# A nanobody against a helical DUF3820 protein

An asparagine at the tip of a helix, just before a glycine turn, is the landmark of this site on a DUF3820 family protein from Bacteroidota. The surrounding helices present leucines and isoleucines edged with polar side chains. All structures and effects described here come from computation, with no experiment behind them.

Target: MNKEILIEIVQTKMPFGKYKGVTIADIPVHYLEWFKSKGFPQGKLGILLSTTLEIKSNGLEEIIYNLKKLYGNKD

Starting nanobody: QVQLVESGGGLVQAGGSLRLSCAASGITSSILIMGWYRQAPGKERELVAGILIVDGLPYYADSVKGRFTISRDNAKNTVYLQMNSLKPEDTAVYYCAALSLVGGPRFYWGQGTQVTVSS

Backbone model:
């Protein structure tokens, strides 16, 4: 299941809020930081959001770009 | 809950090679990405190379492509950075890092190992 977290980040759309309908991988860092300050949602969504923040905050956005090419939705 | 131990740093002449190792211990089953970062004095820490643990897919900074190779040994929870054709500008403290789900998604960091490339 752990390997699927990275795939889910590029396939899952935000279900509510300002970025509803936006793929989790595309949510901007400042919004993810706001979530961190308020507490991430429980469950899978929280894991996806917080993992995305960690990746973007540590300079690994090229990994997200490549995962989107391999596994992203073709919208 | 994840500990990272680097080894292999040192002093080398320009054009030389070094191999860095990073052994992960603790709760390692939730590590998603491991990698190497470096920081020279007065500069920002930068990604050097990363590897997805599940499939071994590597990523490299443009400045090291063709010279550095990241690899993994999942049986030992260890990643390696083979550094060839070293240049003085590669001089930095090299940090092993791991993105893990343990304790909530977060990066874990080693203490760093110095690499010094003399001309």
């Amino acid at each position: 299941m752990n390997k699927e977290i990275l795939i889910e980040i590029v396939q899952t759309k935000m279900p509510f809020g300002k970025y509803k309908g936006v793929t989790i991988a595309d949510i901007p860092v400042h919004y993810l930081e706001w979530f961190k300050s308020k507490g991430f949602p429980q469950g899978k969504l929280g894991i996806l959001l917080s993992t995305t923040l960690e990746i973007k905050s540590n300079g690994l956005e090229e990994i997200i770009y490549n995962l989107k090419k391999l596994y992203g939705n073709k919208d | 809950q994840v500990q990272l131990v680097e080894s292999g740093g040192g002093l080398v002449q320009a054009g030389g090679s070094l191999r860095l190792s990073c052994a992960a211990s603790g709760i390692t089953s939730s590590i998603l990405i491991m990698g190497w970062y470096r920081q020279a004095p007065g500069k920002e820490r930068e990604l050097v190379a990363g590897i997805l643990i599940v499939d071994g897919l590597p990523y490299y900074a443009d400045s090291v492509k063709g010279r550095f190779t990241i690899s993994r040994d999942n049986a030992k929870n260890t990643v390696y950075l083979q550094m060839n054709s070293l240049k003085p500008e590669d001089t930095a403290v090299y940090y092993c890092a791991a993105l893990s789900l343990v304790g909530g998604p977060r990066f874990y960091w080693g203490q760093g190992t110095q690499v010094t490339v003399s001309s």

Numbering runs sequentially along each chain, without antibody conventions. The landmark is target N58, whose backbone accepts a hydrogen bond from the binder's framework Y37, while framework L47 rests on target L60. Every mutation is in the binder, and each mutant is made from and compared with the baseline, the best design so far.

## F107->Y

F107 in CDR3 lies against target E54, N58 and L60. With F107->Y, predicted binding weakens sharply. The tyrosine keeps N58 and L60 but loses E54. Its hydroxyl may be hard to accommodate, shifting the ring.

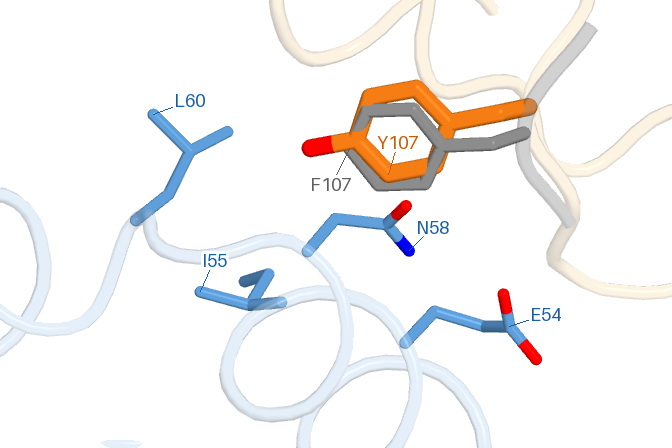
F107->Y beside target E54, I55, N58 and L60, with the old side chain gray, the new one orange and the target's residues blue. Here and below, any dashes link polar atoms that lie close in one sampled model; a bond that most other predictions lack is treated as absent in the text.

## S30->G and I33->E

In CDR1, S30 hydrogen-bonds to target N2, and I33 sits among target L6, I55, L60 and I63. This mutant is predicted to bind far worse, and it cannot be placed reliably on the target. A carboxylate in that hydrophobic cluster is the likely cause, though the glycine may contribute.

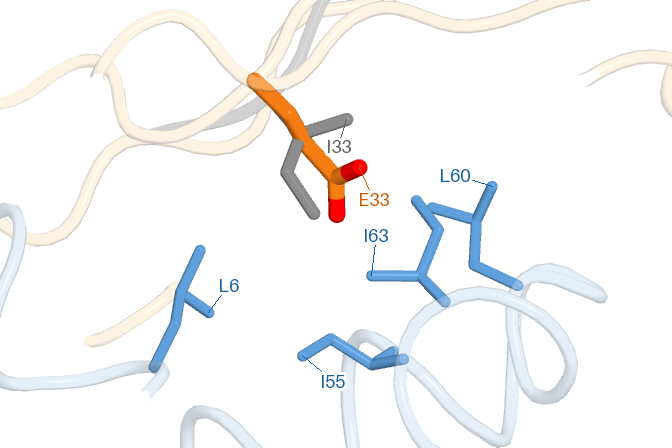
I33->E, laid onto the earlier design's pose, with target L6, I55, L60 and I63.

## S30->L

Here the serine that bonds to target N2 changes alone. S30->L leaves the nanobody an about equally good binder in the model. Leucine leans on N2 without the hydrogen bond, so that bond seems dispensable. The baseline keeps serine.

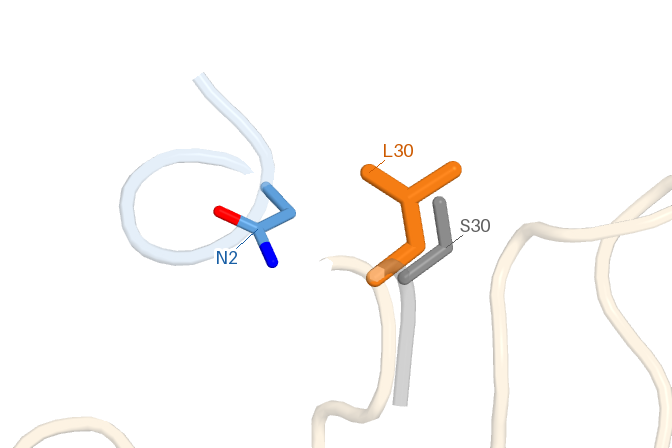
S30->L next to target N2.

## Y59->R

Y59 in CDR2 covers target E62, I63 and N66. With Y59->R, predicted binding holds about steady. Arginine forms a salt bridge with E62 but gives up I63 and N66, probably an even trade. Tyrosine stays.

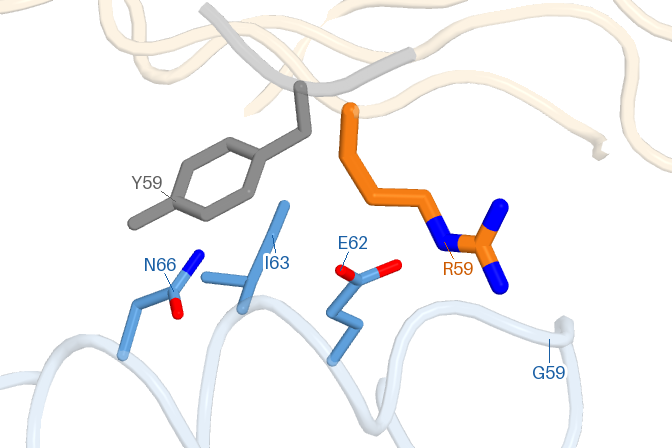
Y59->R with target G59, E62, I63 and N66.

## R106->E

R106 in CDR3 only grazes target E54. The glutamate mutant is predicted to bind worse. The new side chain finds no lasting partner, and binder S30 loses its hydrogen bond, although binder L101 and P105 add contacts. Reversing the charge near E54 may forfeit a loose attraction.

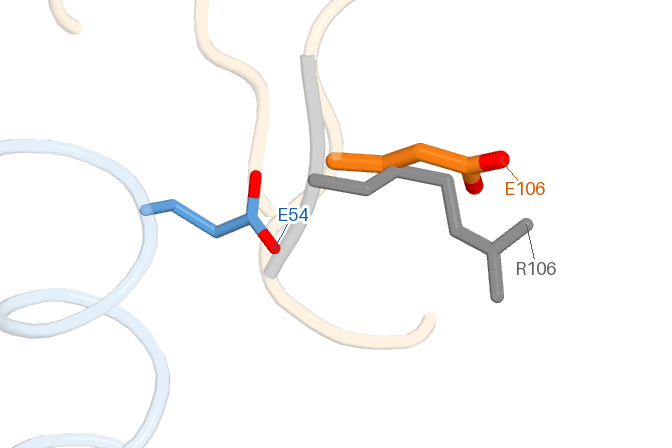
R106->E near target E54.

## I33->M and F107->Y

I33 touches target L6, I55, L60 and I63, and F107 touches target E54, N58 and L60. Together the mutations leave a much weaker predicted binder. Methionine retains only L6 and I63. Tyrosine keeps the old ring's partners and bonds to E54 through its own backbone. Since F107->Y is costly alone, the methionine's share is unclear.

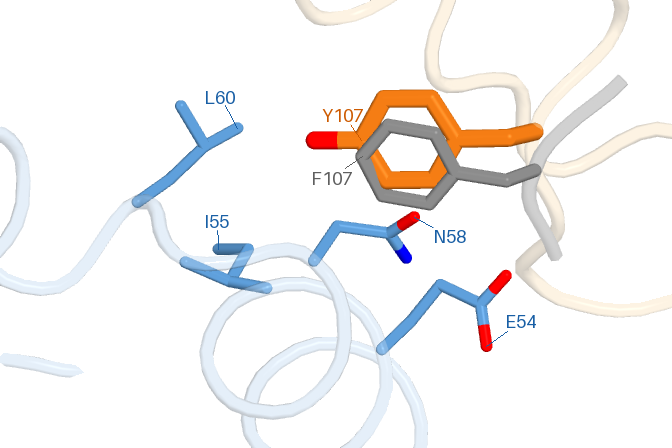
F107->Y with target E54, I55, N58 and L60.

## Y59->N and L99->V

Y59 spans target E62, I63 and N66, while L99 in CDR3 meets target E54 and I55. With both shortened, predicted binding weakens. Asparagine no longer reaches N66, and valine loses both partners and merely brushes target L60. Lost reach is a plausible explanation at either position.

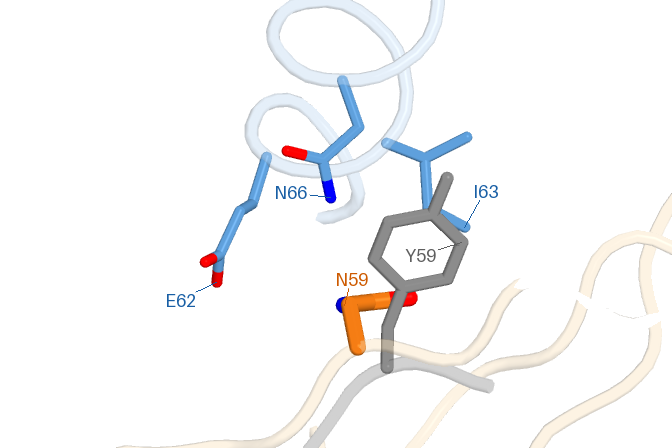
Y59->N with target E62, I63 and N66.

## L32->Y

L32 in CDR1 nestles against target N2, I5 and L6. The tyrosine mutant is expected to bind far worse. Yet the ring keeps those partners and hydrogen-bonds to the backbone of N2. Binder S30 and L101 lose their own interactions with N2, hinting that the bulk displaces its neighbors, but the contacts hardly explain so large a drop.

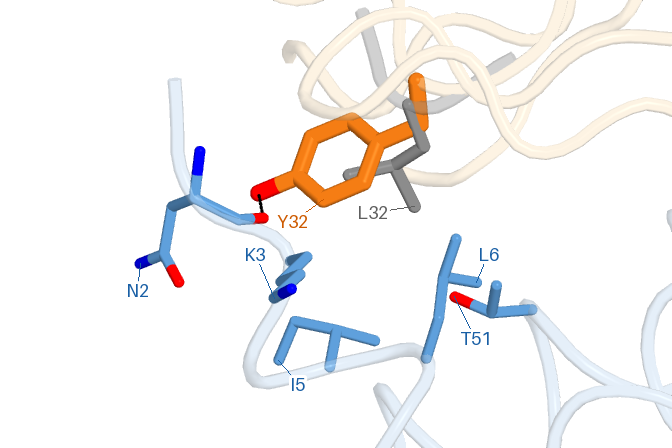
L32->Y among target N2, K3, I5, L6 and T51.

## L99->W

L99 rests on target E54 and I55. L99->W leaves a far weaker predicted binder, with no trustworthy arrangement of the complex. The indole is probably too large for the space against this helix.

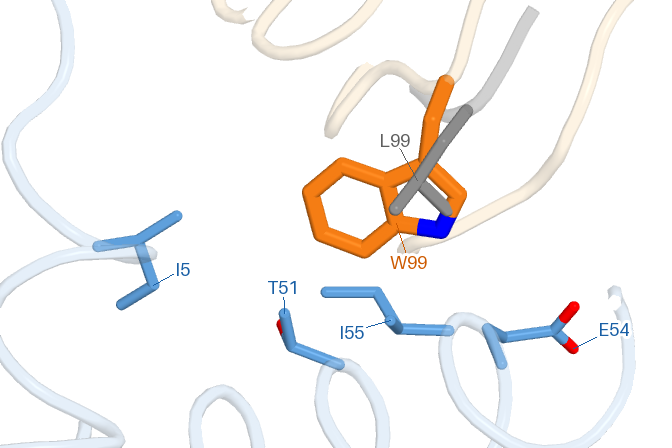
L99->W with target I5, T51, E54 and I55.

## L32->A and R106->Y

L32 contacts target N2, I5 and L6, and R106 skims target E54. With this pair, modelled binding weakens. Alanine scarcely reaches N2 and L6, and tyrosine has no stable contact. A new salt bridge from binder D55 to target K3 evidently does not compensate. Either mutation could be responsible.

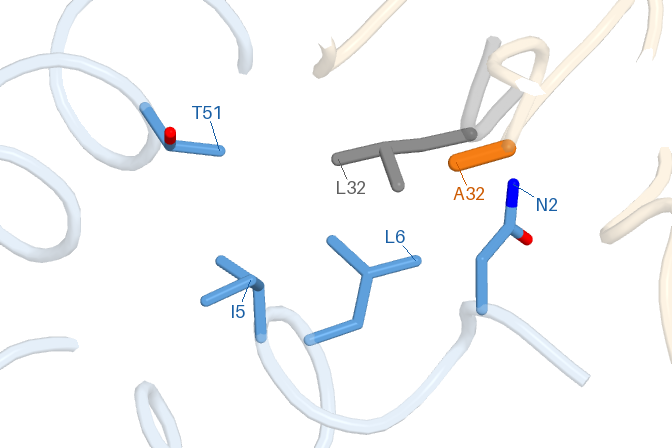
L32->A with target N2, I5, L6 and T51.

## L32->G

This mutation removes the side chain that meets target N2, I5 and L6. The mutant is predicted to bind worse. Glycine makes only glancing contact with N2 and L6, and binder L52 and Y59 come away from target I63. With tyrosine and alanine also faring poorly, the space seems sized for leucine.

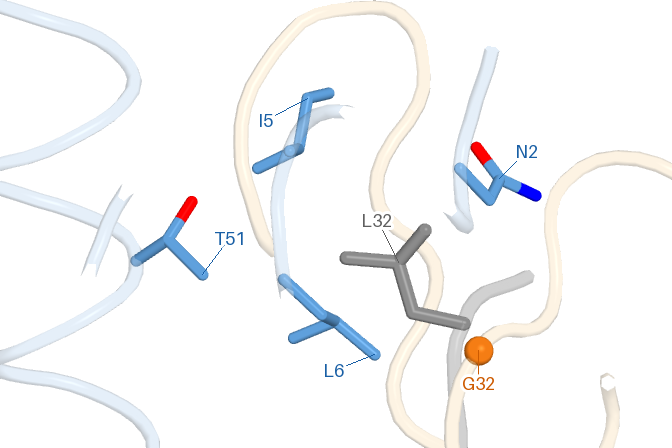
L32->G with target N2, I5, L6 and T51.

## V54->F

Binder V54 in CDR2 touches only target K3. V54->F leaves the nanobody a stronger predicted binder, and this mutant becomes the baseline. The ring keeps K3 and extends to target L6, probably covering hydrophobic surface that valine cannot reach. Binder S30 loses its hydrogen bond to target N2 and binder L101 its contact there, which again suggests that the bond is dispensable.

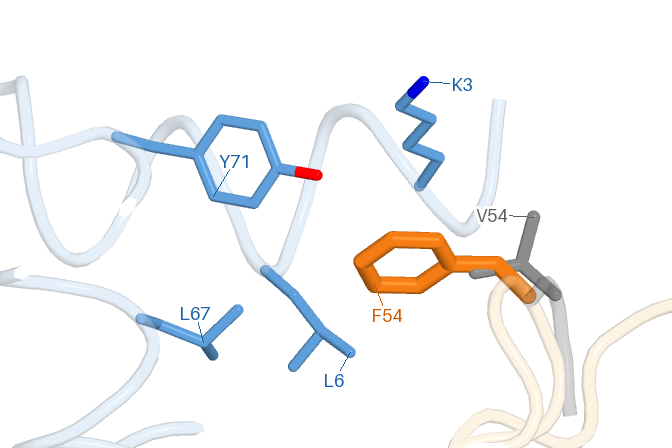
V54->F with target K3, L6, L67 and Y71.

## R106->Y

R106, at the fringe of target E54, now changes alone on the F54 baseline. With R106->Y, predicted binding weakens. Tyrosine makes no lasting contact, while binder P105 trades target I47 for E54 and binder L52 loses target L6. Both an acidic and a neutral replacement fall short, so arginine may help through its positive charge or by shaping CDR3.

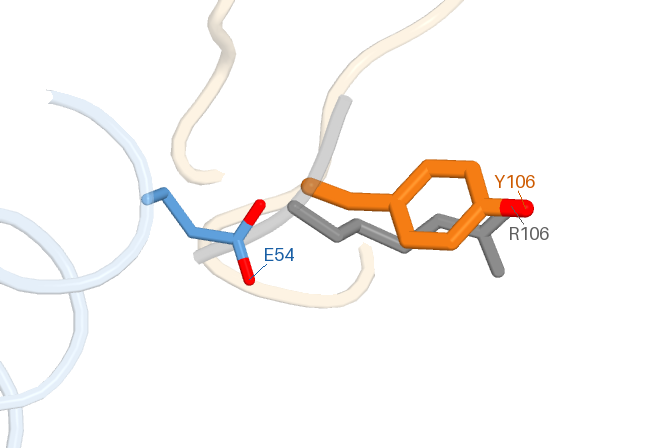
R106->Y near target E54.

## L52->M and P105->S

L52 in CDR2 lies on target L6, I63 and L67, and P105 in CDR3 on target I47, S50 and T51. This mutant is computed to bind worse. Methionine preserves the leucine's partners, whereas serine gains a hydrogen bond to T51 and loses I47. Proline's nonpolar ring and rigidity may be worth more than that bond, but the methionine cannot be ruled out.

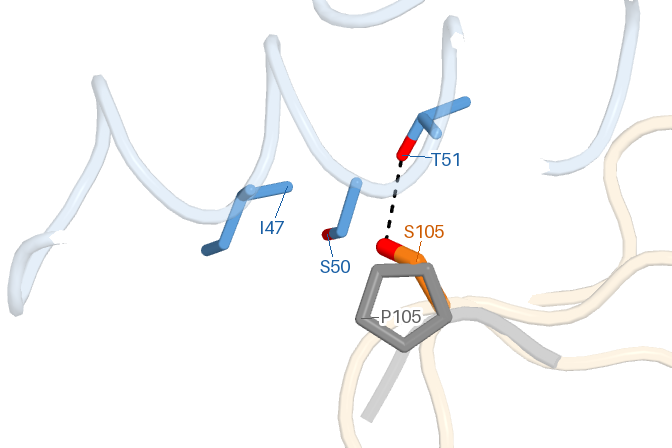
P105->S with target I47, S50 and T51.

## D55->N

Binder D55 in CDR2 has no persistent target contact. D55->N leaves predicted affinity about where it was. Asparagine brushes target Y71, which binder F54 now also touches, while binder L52 loses target L6 and binder Y59 loses target N66. The charge seems to matter little at this edge, and aspartate stays.

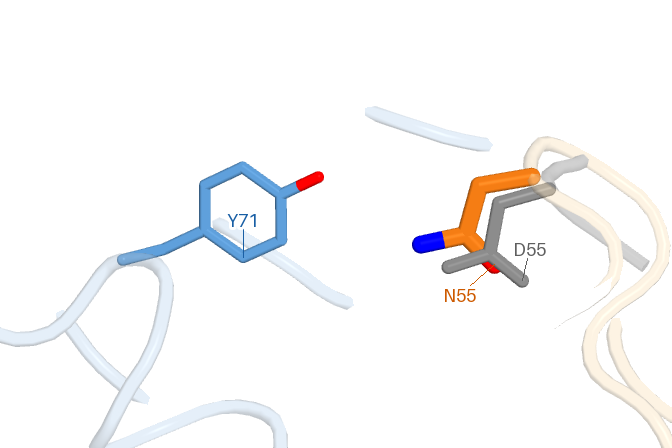
D55->N near target Y71.

## S30->H and L99->I

In this baseline S30 just grazes target N2, and L99 rests on target E54 and I55. With the two mutations, predicted binding falls steeply. Histidine skims target M1 and N2, and isoleucine exchanges E54 for target L60. Binder I33 loses L60 and binder F107 loses E54. Branching close to the backbone at position 99 may crowd these neighbors, though the histidine's effect is not separated.

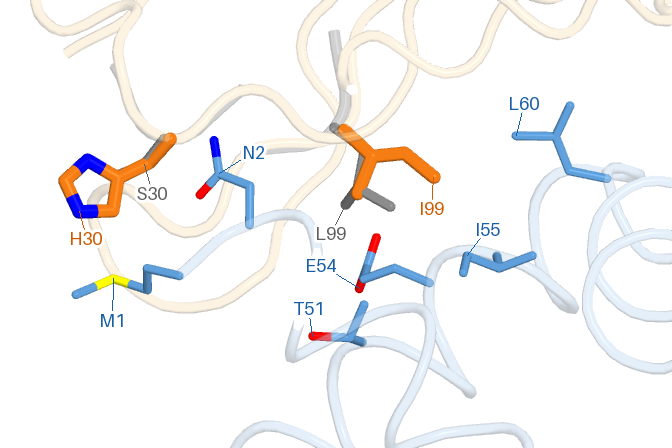
L99->I and S30->H with target M1, N2, T51, E54, I55 and L60.

## S30->N and L52->Q

S30 is in slight contact with target N2, and L52 faces target L6, I63 and L67. The double mutant is predicted to bind worse. Asparagine hydrogen-bonds to N2, and glutamine keeps the leucine's partners. The contacts show no obvious loss, but burying a polar amide against aliphatic side chains could cost more than the new bond returns.

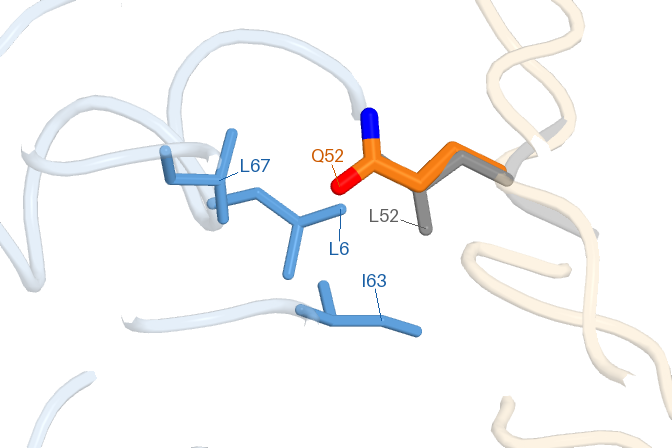
L52->Q with target L6, I63 and L67.

## L57->R and P58->T

In CDR2, binder L57 only just reaches target L70, and binder P58 has no steady partner. The pair leaves a stronger predicted binder, and both mutations join the baseline. Arginine lies against L70, presumably through its aliphatic stem, and binder F54 gains target Y71. Threonine stays clear of the target, but replacing proline may let the loop settle closer. Neither mutation can be credited alone.

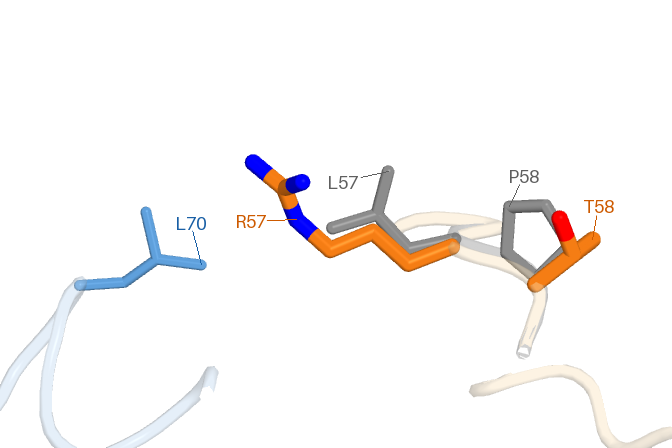
L57->R and P58->T with target L70.

## V102->A

V102 in CDR3 makes no sustained contact with the target. With V102->A, predicted binding is about unchanged. Alanine makes none either, as expected for a position outside the interface, and valine stays.

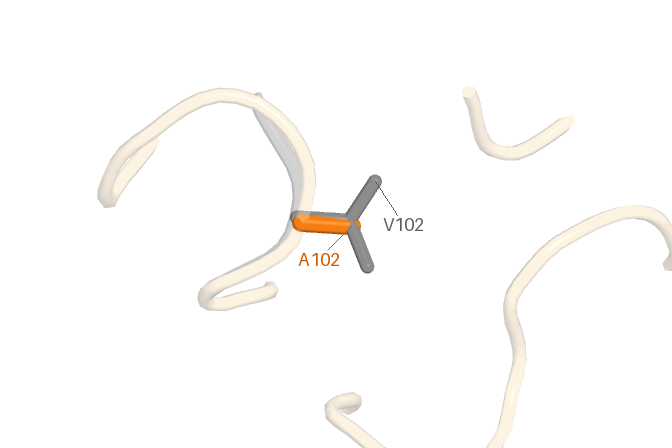
V102->A, with no target residue close enough to be drawn.

## The final design

The best design carries V54->F, L57->R and P58->T, all in CDR2. It is predicted to bind far better than the starting nanobody, and its interface is modelled with confidence.

Final nanobody: QVQLVESGGGLVQAGGSLRLSCAASGITSSILIMGWYRQAPGKERELVAGILIFDGRTYYADSVKGRFTISRDNAKNTVYLQMNSLKPEDTAVYYCAALSLVGGPRFYWGQGTQVTVSS

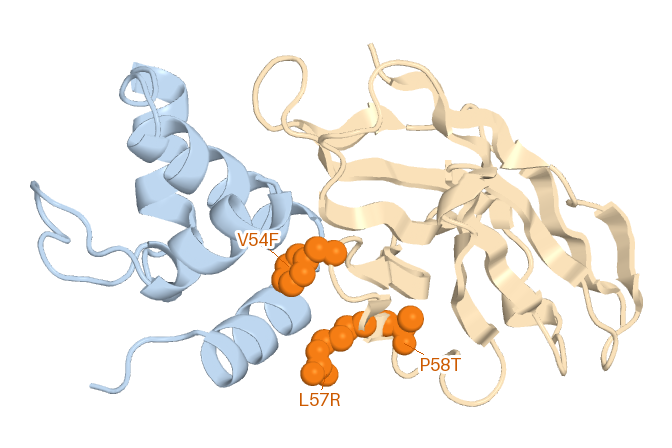
The final complex, with the target pale blue, the binder pale orange and the side chains that differ from the start as orange spheres.

## What this target wants

The predictions favor closely fitted nonpolar side chains over the target's hydrophobic center. Binder I33 covers target I55, L60 and I63, binder L32 and L52 share target L6, and binder L99 rests on target E54 and I55. Around the landmark N58 they favor phenylalanine over tyrosine at binder position 107, alongside the untested framework residues Y37 and L47. In CDR3 they also favor keeping P105 against target I47, S50 and T51, and arginine at position 106 despite its slight contact.

The room for predicted gains lies along CDR2. An aromatic ring at binder position 54 ends up spanning target K3, L6, L67 and Y71, and binder R57 with T58 brings contact with target L70. Binder position 59 accepts tyrosine or arginine, both long enough to lie along the helix at target E62. Binder positions 30, 55 and 102 each tolerate the single substitution tried.

The predictions disfavor large rings at binder positions 32 and 99, and shrinking L32. Less certainly, because the evidence comes from double mutants, they disfavor valine or isoleucine at position 99 and charged or polar groups at positions 33 and 52. Several mutants gain a hydrogen bond or salt bridge with no predicted benefit, so on this surface the models favor getting the nonpolar fit in place first.